The starting design was an antibody Fv directed at a DUF4387 domain-containing protein from Dictyoglomus. It sat across a largely helical patch of the target, using all three heavy-chain CDRs together with CDR-L1 and CDR-L3. All structures and binding effects described here were predicted by computation, and none was measured in an experiment.

Target: MRHKLIDLAKVIRTKNSGPFILTIDIIFKDSYVYKRLKEIDYFSKVWWAQVYGINLDDVISVIYFDPVSAVKANIKRRVPSGSPGDTDVYGAQQHAPLLEVEIDV

Starting design: VH: EVQLVQSGAEVKKPGESLKISCKGSGYTSTLYIFAWVRQMPGKGLEWMGMIYMLRSITRYSPSFQGQVTISADKSITTAYLQWSSLKASDTAMYYCARTKDPTSLYFAYWGQGTLVTVSS VL: DIVMTQTPLSSPVTLGQPASISCRSSQSIADSDGDSYLSWLQQRPGQPPRLLIYKVSNRASGVPDRFSGSGAGTDFTLKISRVEAEDVGVYYCMQVLTTPFTFGGGTKVEIK

Backbone model:
């Protein structure tokens, strides 16, 4: 069944982890949904690259945290934090690509 | 079943504009990549660029950057390839391709091709 | 740009015999997890390209098991265990790790 990611997630947040690195956390409401998605590696580097429109090599890491039913990604930024083109110095608004995403669970 | 249907063959003169299309069917997600590939007569395949459909983000091969425009209309699942001013050297077969699914990066679906002929 | 070099340029083969096609990349096409992003395509005469193999060794849907892929890093091979008449065409390797994505120059398989 198709669901919006924002309806499956308890928390979606982002932060800058350096001038060129954006960290994204997705914490799931339902641990069974999280476990099923993890089992098939749904949030693969390819998935993140498509969501953010970046090269596969710009997805640095994807980490699953079972105790909190969360997945974390670190990606290279296209505009460095604090540069003239950056309108979100802390990276808090850069989860916007995830708001439109749907998942077939 | 996913199908990619491209617009029909074109015969053009140098300096004319052109926009060709690639319409996808059989799916409901926007989390795919469409790519455009050129094949000049008797030659191999050349990747021209791609569009990430979700946010309409484009990536171009350096050889085609500034030479063509890749765009999309998500509401009709269609990707486009456009020239503002065609050259005779643009005579080629143009293929579109789409990735299989959101989690994998390989082009599983290919259109039938659009032959573009540019001659005076 | 990652250059993909295919050999041979032409592979005439007797029906029922094996064929082997080599593809070498100018640099590693593996990601940080060690997965190589190498696809093989088939283009029959007068037809669009068709995906055969993705991520080195995975057959695409509907591809016969006589097609197999192997390799890692920079050296990759497509094998056809028993060539059939319908296998005539040009075969391309393609890397999809880093843009610009790039193709090999093609290998023509033909029946002698």
């Amino acid at each position: 069944m198709r669901h919006k990611l924002i309806d499956l997630a308890k928390v979606i947040r982002t932060k800058n982890s350096g001038p060129f690195i954006l960290t994204i956390d997705i914490i799931f409401k339902d641990s069974y949904v999280y476990k099923r998605l993890k089992e098939i590696d749904y949030f693969s580097k390819v998935w993140w690259a498509q969501v953010y429109g970046i090269n596969l090599d710009d997805v640095i890491s994807v980490i699953y945290f079972d105790p909190v039913s969360a997945v974390k990604a670190n990606i290279k930024r296209r505009v460095p934090s604090g540069s003239p083109g950056d309108t979100d110095v802390y990276g808090a608004q850069q989860h916007a690509p995830l708001l439109e995403v749907e998942i077939d669970v | 079943e996913v199908q990619l249907v491209q617009s029909g063959a074109e015969v053009k003169k140098p300096g004319e504009s052109l926009k060709i299309s690639c319409k996808g069917s059989g799916y409901t997600s926007t989390l795919y990549i469409f790519a455009w590939v050129r094949q000049m007569p008797g030659k191999g395949l050349e990747w021209m660029g791609m569009i990430y459909m979700l946010r309409s983000i484009t990536r171009y091969s350096p050889s085609f950057q500034g030479q063509v425009t890749i765009s999309a209309d998500k509401s009709i699942t269609t990707a486009y390839l456009q020239w503002s001013s065609l050259k005779a050297s643009d005579t080629a077969m143009y293929y579109c391709a789409r990735t299989k699914d959101p989690t994998s990066l390989y082009f599983a679906y290919w259109g039938q091709g659009t032959l573009v002929t540019v001659s005076s | 740009d990652i250059v993909m070099t295919q050999t041979p340029l032409s592979s005439p083969v007797t029906l029922g015999q094996p064929a082997s096609i080599s593809c070498r990349s100018s640099q590693s096409i593996a990601d940080s997890d060690g997965d190589s992003y190498l696809s093989w395509l088939q283009q029959r005469p007068g037809q669009p390209p068709r995906l055969l193999i993705y991520k080195v060794s995975n057959r695409a849907s509907g591809v016969p098991d006589r097609f197999s892929g192997s390799g890692a890093g920079t050296d990759f091979t497509l094998k056809i265990s028993r060539v059939e008449a319908e296998d005539v065409g040009v075969y391309y390797c393609m890397q999809v790790l880093t843009t610009p994505f790039t193709f090999g120059g093609g290998t023509k398989v033909e029946i002698k």

Binder residues carry the prefix H: or L: for the heavy or light chain, target residues have no prefix, and numbering is sequential along each chain.

The heavy chain gathered around target Q50. H:L31, H:I33 and H:Y52 lay against it, while the backbones of H:D101 and H:P102 hydrogen-bonded to it. Nearby, H:L105 covered V46 and L:Y37 covered L56. CDR-L3 ran alongside N55, L56 and D57, and L:D33 formed a salt bridge with K45. Each variant was made from, and compared with, the best design so far, called the working design.

The H:D101I variant was expected to be a far weaker binder and was set aside. Aspartate had bonded to Q50 through its backbone, whereas with isoleucine the complex could not be modelled reliably. Since that bond did not use the side chain, the harm may have been indirect, with a hydrophobic, beta-branched residue disturbing the shape of CDR-H3.

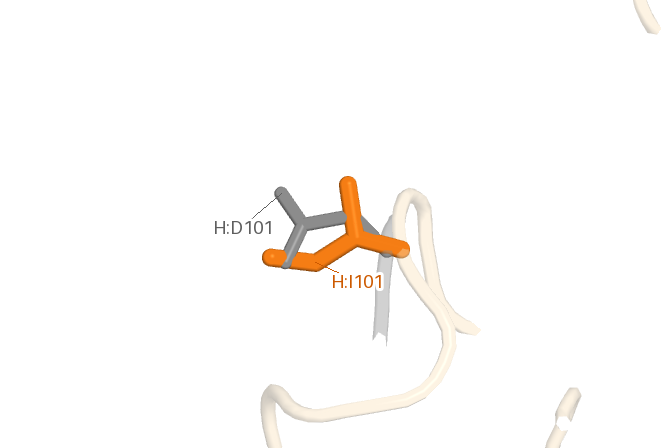
H:D101I is overlaid on the earlier design's pose, with the old side chain gray and the new one orange; target residues, blue in close-ups, are too distant to appear. In every panel, a dashed line is a polar contact in that particular model; the text counts only contacts that most of the models share.

H:L31I gave what was expected to be a stronger binder, and it became the working design. Isoleucine touched Q50, V51 and V101, just as leucine had. Elsewhere, H:T99 gained a hydrogen bond to Q50 and H:T103 met W47. Moving the branch point probably preserved the hydrophobic fit against the valines while letting neighbouring residues settle better.

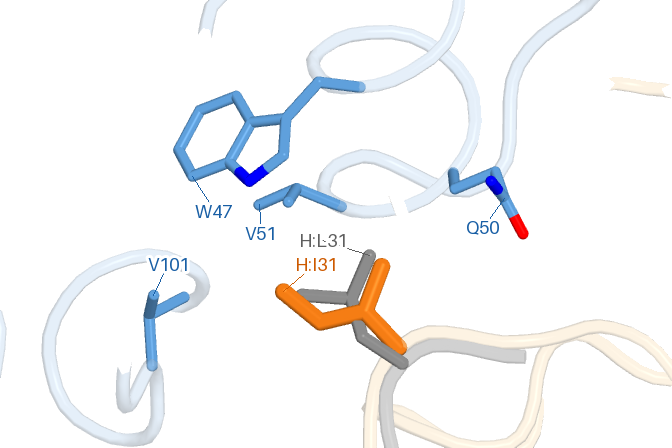
H:L31I is shown with target W47, Q50, V51 and V101.

With H:L54F, the design was expected to be a comparable binder, so leucine stayed. Leucine had touched V51, and the ring also reached P97, E100 and V101. Other CDR-H2 contacts grew, but L:Y37 left V46 and L:L97 stopped resting on L56. Gains on one chain may have been offset on the other.

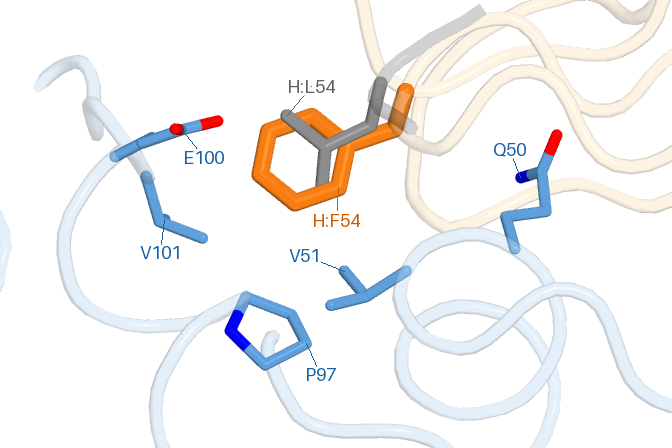
H:L54F is shown with target Q50, V51, P97, E100 and V101.

H:D101E left the expected binding about the same and was not kept. Glutamate retained the backbone bond to Q50, while other CDR-H3 contacts were exchanged. Set beside the isoleucine result, this suggested that the position tolerated extra length when the side chain stayed acidic and unbranched near the backbone.

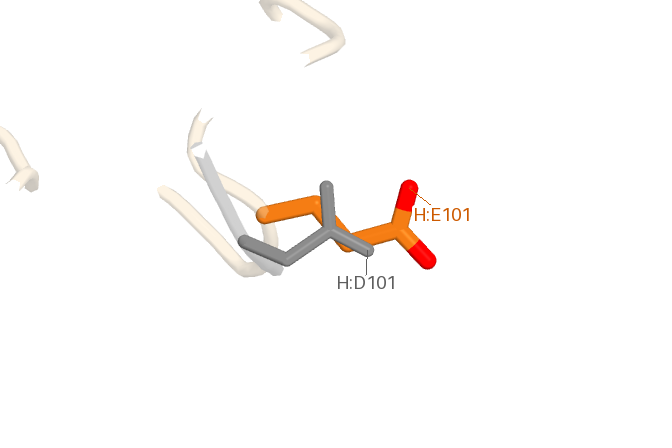
H:D101E is shown with no target residue near enough to draw.

A stronger binder was expected from H:L105M, which was carried forward. Methionine lay against V46 and L56, as leucine had, and L:T99 gained contact with N55. Its longer, more flexible side chain plausibly adapted better to the same hydrophobic surface.

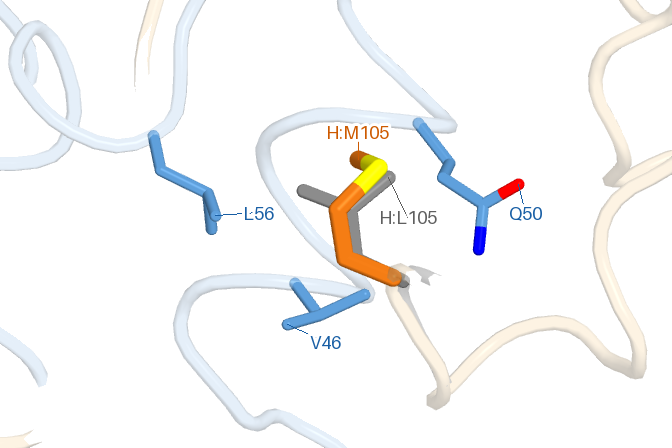
H:L105M is shown with target V46, Q50 and L56.

H:P102G was expected to be neither a stronger nor a weaker binder, and proline remained. The backbone bond to Q50 gave way to one with the main chain of W47. H:S104 picked up a backbone bond to Q50 as H:T99 lost its own hydrogen bond there, so the loop appeared to find an equivalent arrangement.

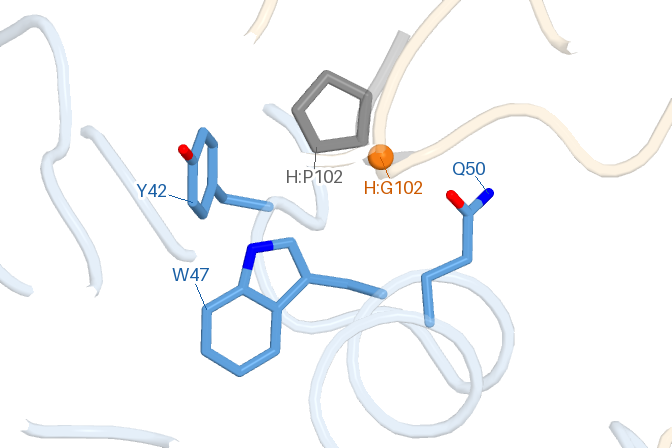
H:P102G is shown with target Y42, W47 and Q50.

H:Y52K was expected to be a much weaker binder and was dropped. Tyrosine had rested on Q50, G53 and I54 and hydrogen-bonded to the I54 backbone. With lysine, no dependable binding arrangement emerged. A flexible, charged chain presumably could not replace a flat ring that both covered this surface and supplied a polar partner.

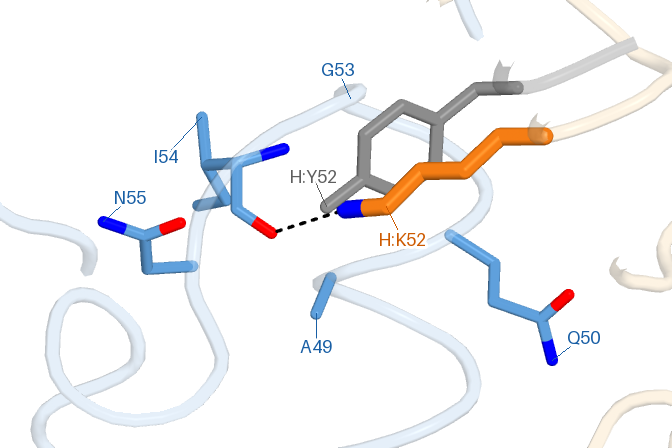
H:Y52K is shown with target A49, Q50, G53, I54 and N55.

The L:Y37W variant was expected to be a stronger binder and became the working design. Tyrosine had touched L56, whereas tryptophan spanned V46 and L56. The larger ring probably buried more of the hydrophobic patch that H:M105 also covered.

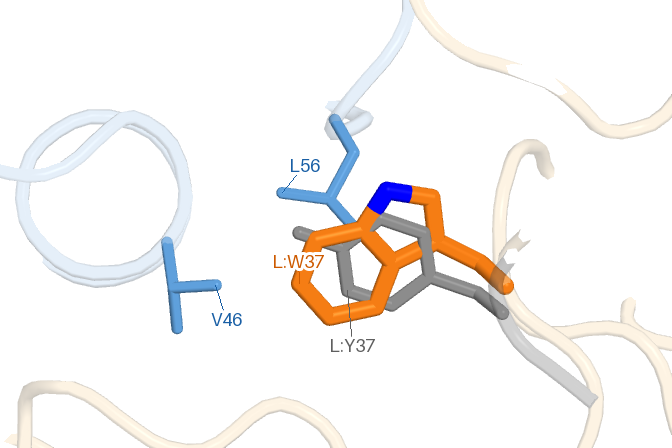
L:Y37W is shown with target V46 and L56.

For H:F34I, the expectation was a binder of similar strength, and the mutation was not adopted. Neither residue made a lasting contact with the target, consistent with a hydrophobic exchange that left the binding surface alone.

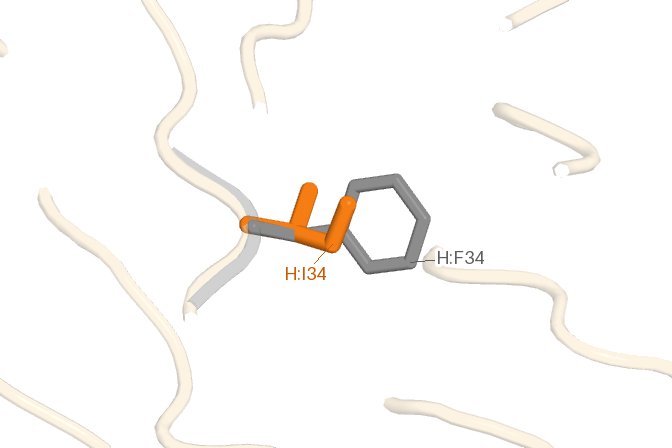
H:F34I is shown with no target residue within drawing range.

H:L54F, now in a design carrying H:M105 and L:W37, was again expected to be a comparable binder and was left out. The ring added E100 and V101 to the V51 contact, but H:I31 lost V101 and H:T99 lost its bond to Q50. In both backgrounds, extra bulk seemed to trade some contacts for others.

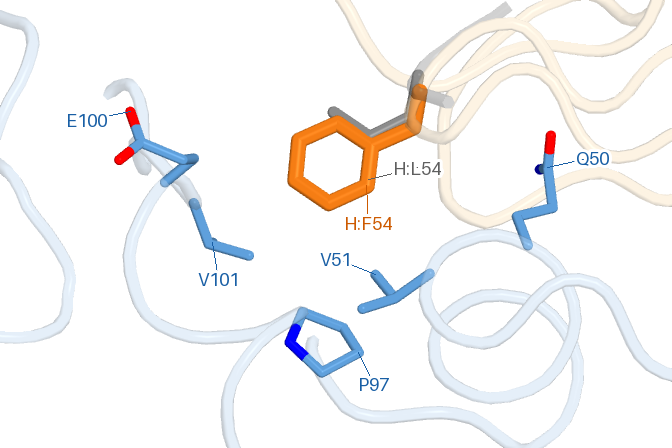
H:L54F is shown among target Q50, V51, P97, E100 and V101.

A weaker binder was expected from L:T99L, so threonine stayed. Leucine still touched N55 and bonded to it through the backbone, but the side-chain hydrogen bond disappeared. L:T98 also switched its bond from N55 to D57, and the heavy chain lost contacts with Q50 and L56. The threonine hydroxyl likely suited the asparagine amide in a way a hydrocarbon could not.

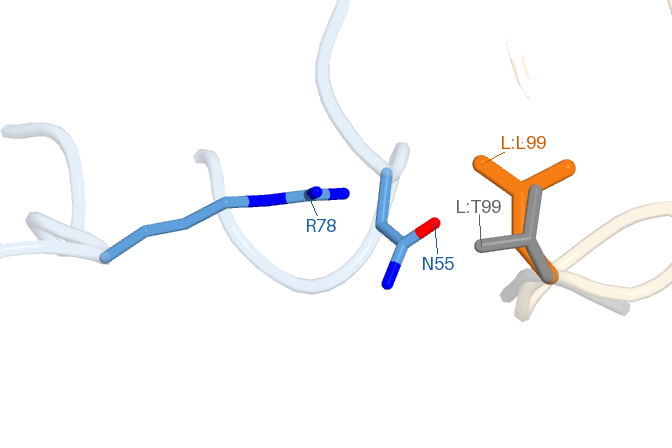
L:T99L is shown with target N55 and R78.

H:S56G made no appreciable difference to expected binding and was not retained. Although the position lay in CDR-H2, neither serine nor glycine engaged the target consistently.

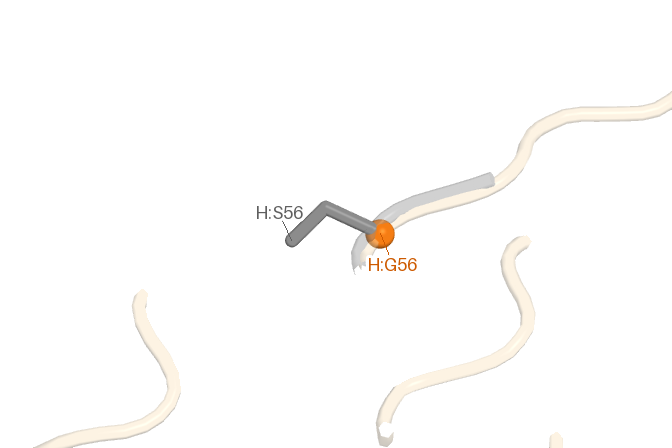
H:S56G is shown without target residues, none being close enough.

The L:D33N variant was expected to be about as strong a binder as the working design, which stayed unchanged. Removing the charge reduced the salt bridge with K45 to a glancing contact, while H:T28 gained a hydrogen bond to R2. That gain may have compensated, or the bridge may have contributed little, as is common for ion pairs exposed to water.

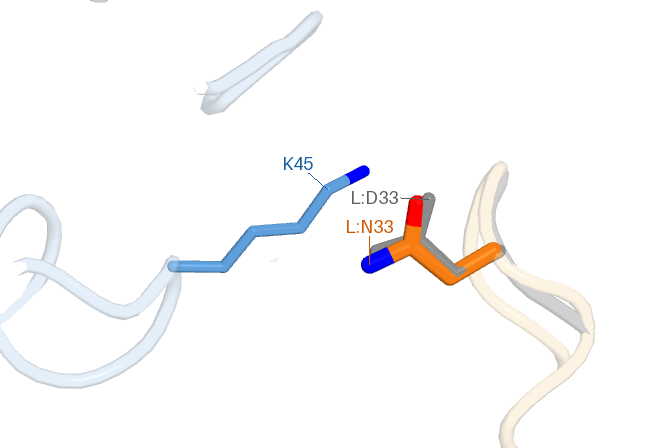
L:D33N is shown with target K45.

With L:L97H, the design was expected to be a weaker binder, and leucine was kept. Histidine still touched D57, but the main-chain hydrogen bonds to the backbones of L56 and D57 were gone, and L:T98 lost its hold on N55. The polar ring may have nudged CDR-L3 out of register, illustrating how a side-chain change can cost backbone bonds.

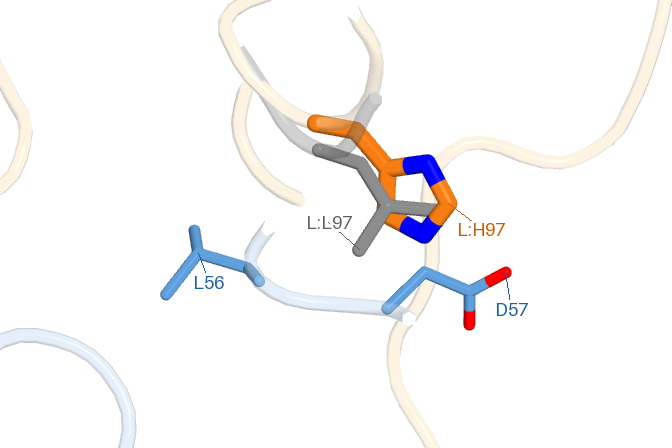
L:L97H is shown with target L56 and D57.

H:R55W was expected to be a weaker binder and was not carried forward. Arginine had rested on P97. Tryptophan kept that contact, reached E100 and hydrogen-bonded to the backbones of V51 and P97. However, H:I31 lost V51 and V101, and H:T99 lost its bond to Q50. The bulky ring apparently gained its contacts at the expense of more valuable ones.

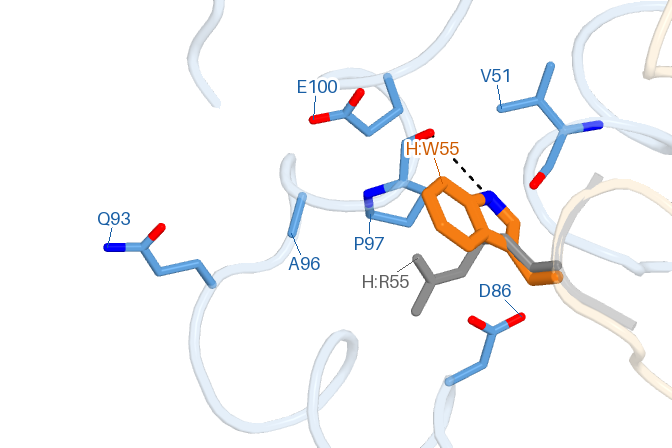
H:R55W is shown with target residues including V51, A96, P97 and E100.

The best design overall was H:L31I + H:L105M + L:Y37W, which was expected to be a far stronger binder than the starting design.

Final design: VH: EVQLVQSGAEVKKPGESLKISCKGSGYTSTIYIFAWVRQMPGKGLEWMGMIYMLRSITRYSPSFQGQVTISADKSITTAYLQWSSLKASDTAMYYCARTKDPTSMYFAYWGQGTLVTVSS VL: DIVMTQTPLSSPVTLGQPASISCRSSQSIADSDGDSWLSWLQQRPGQPPRLLIYKVSNRASGVPDRFSGSGAGTDFTLKISRVEAEDVGVYYCMQVLTTPFTFGGGTKVEIK

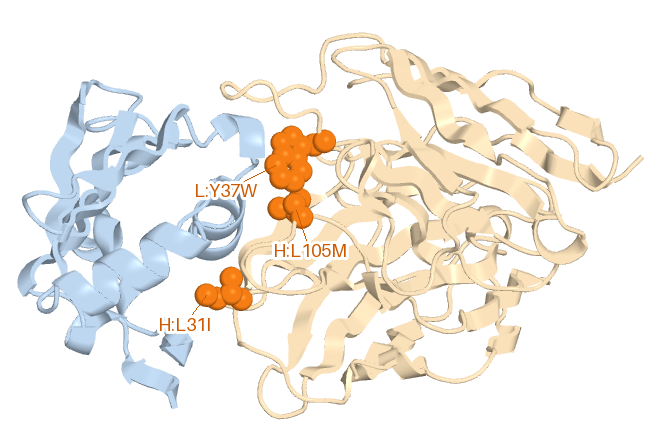
The final complex is shown with the target pale blue, the binder pale orange and the side chains that differ from the start as orange spheres.

Taken together, the predictions favored a binder that enclosed target Q50 and fitted the hydrophobic surfaces beside it. Around Q50, that meant tyrosine at H:52, an acidic residue at H:101 and isoleucine at H:31, which also met V51 and V101. Over V46 and L56, they favored flexible methionine at H:105 and broad tryptophan at L:37. Along N55 to D57, they favored threonine at L:99 for its hydroxyl, and leucine at L:97 with its backbone pairing intact.

The predictions disfavored lysine at H:52, isoleucine at H:101, leucine at L:99 and histidine at L:97. They also gave no reward for large rings at H:54 or H:55, where added contacts came with losses elsewhere in the interface.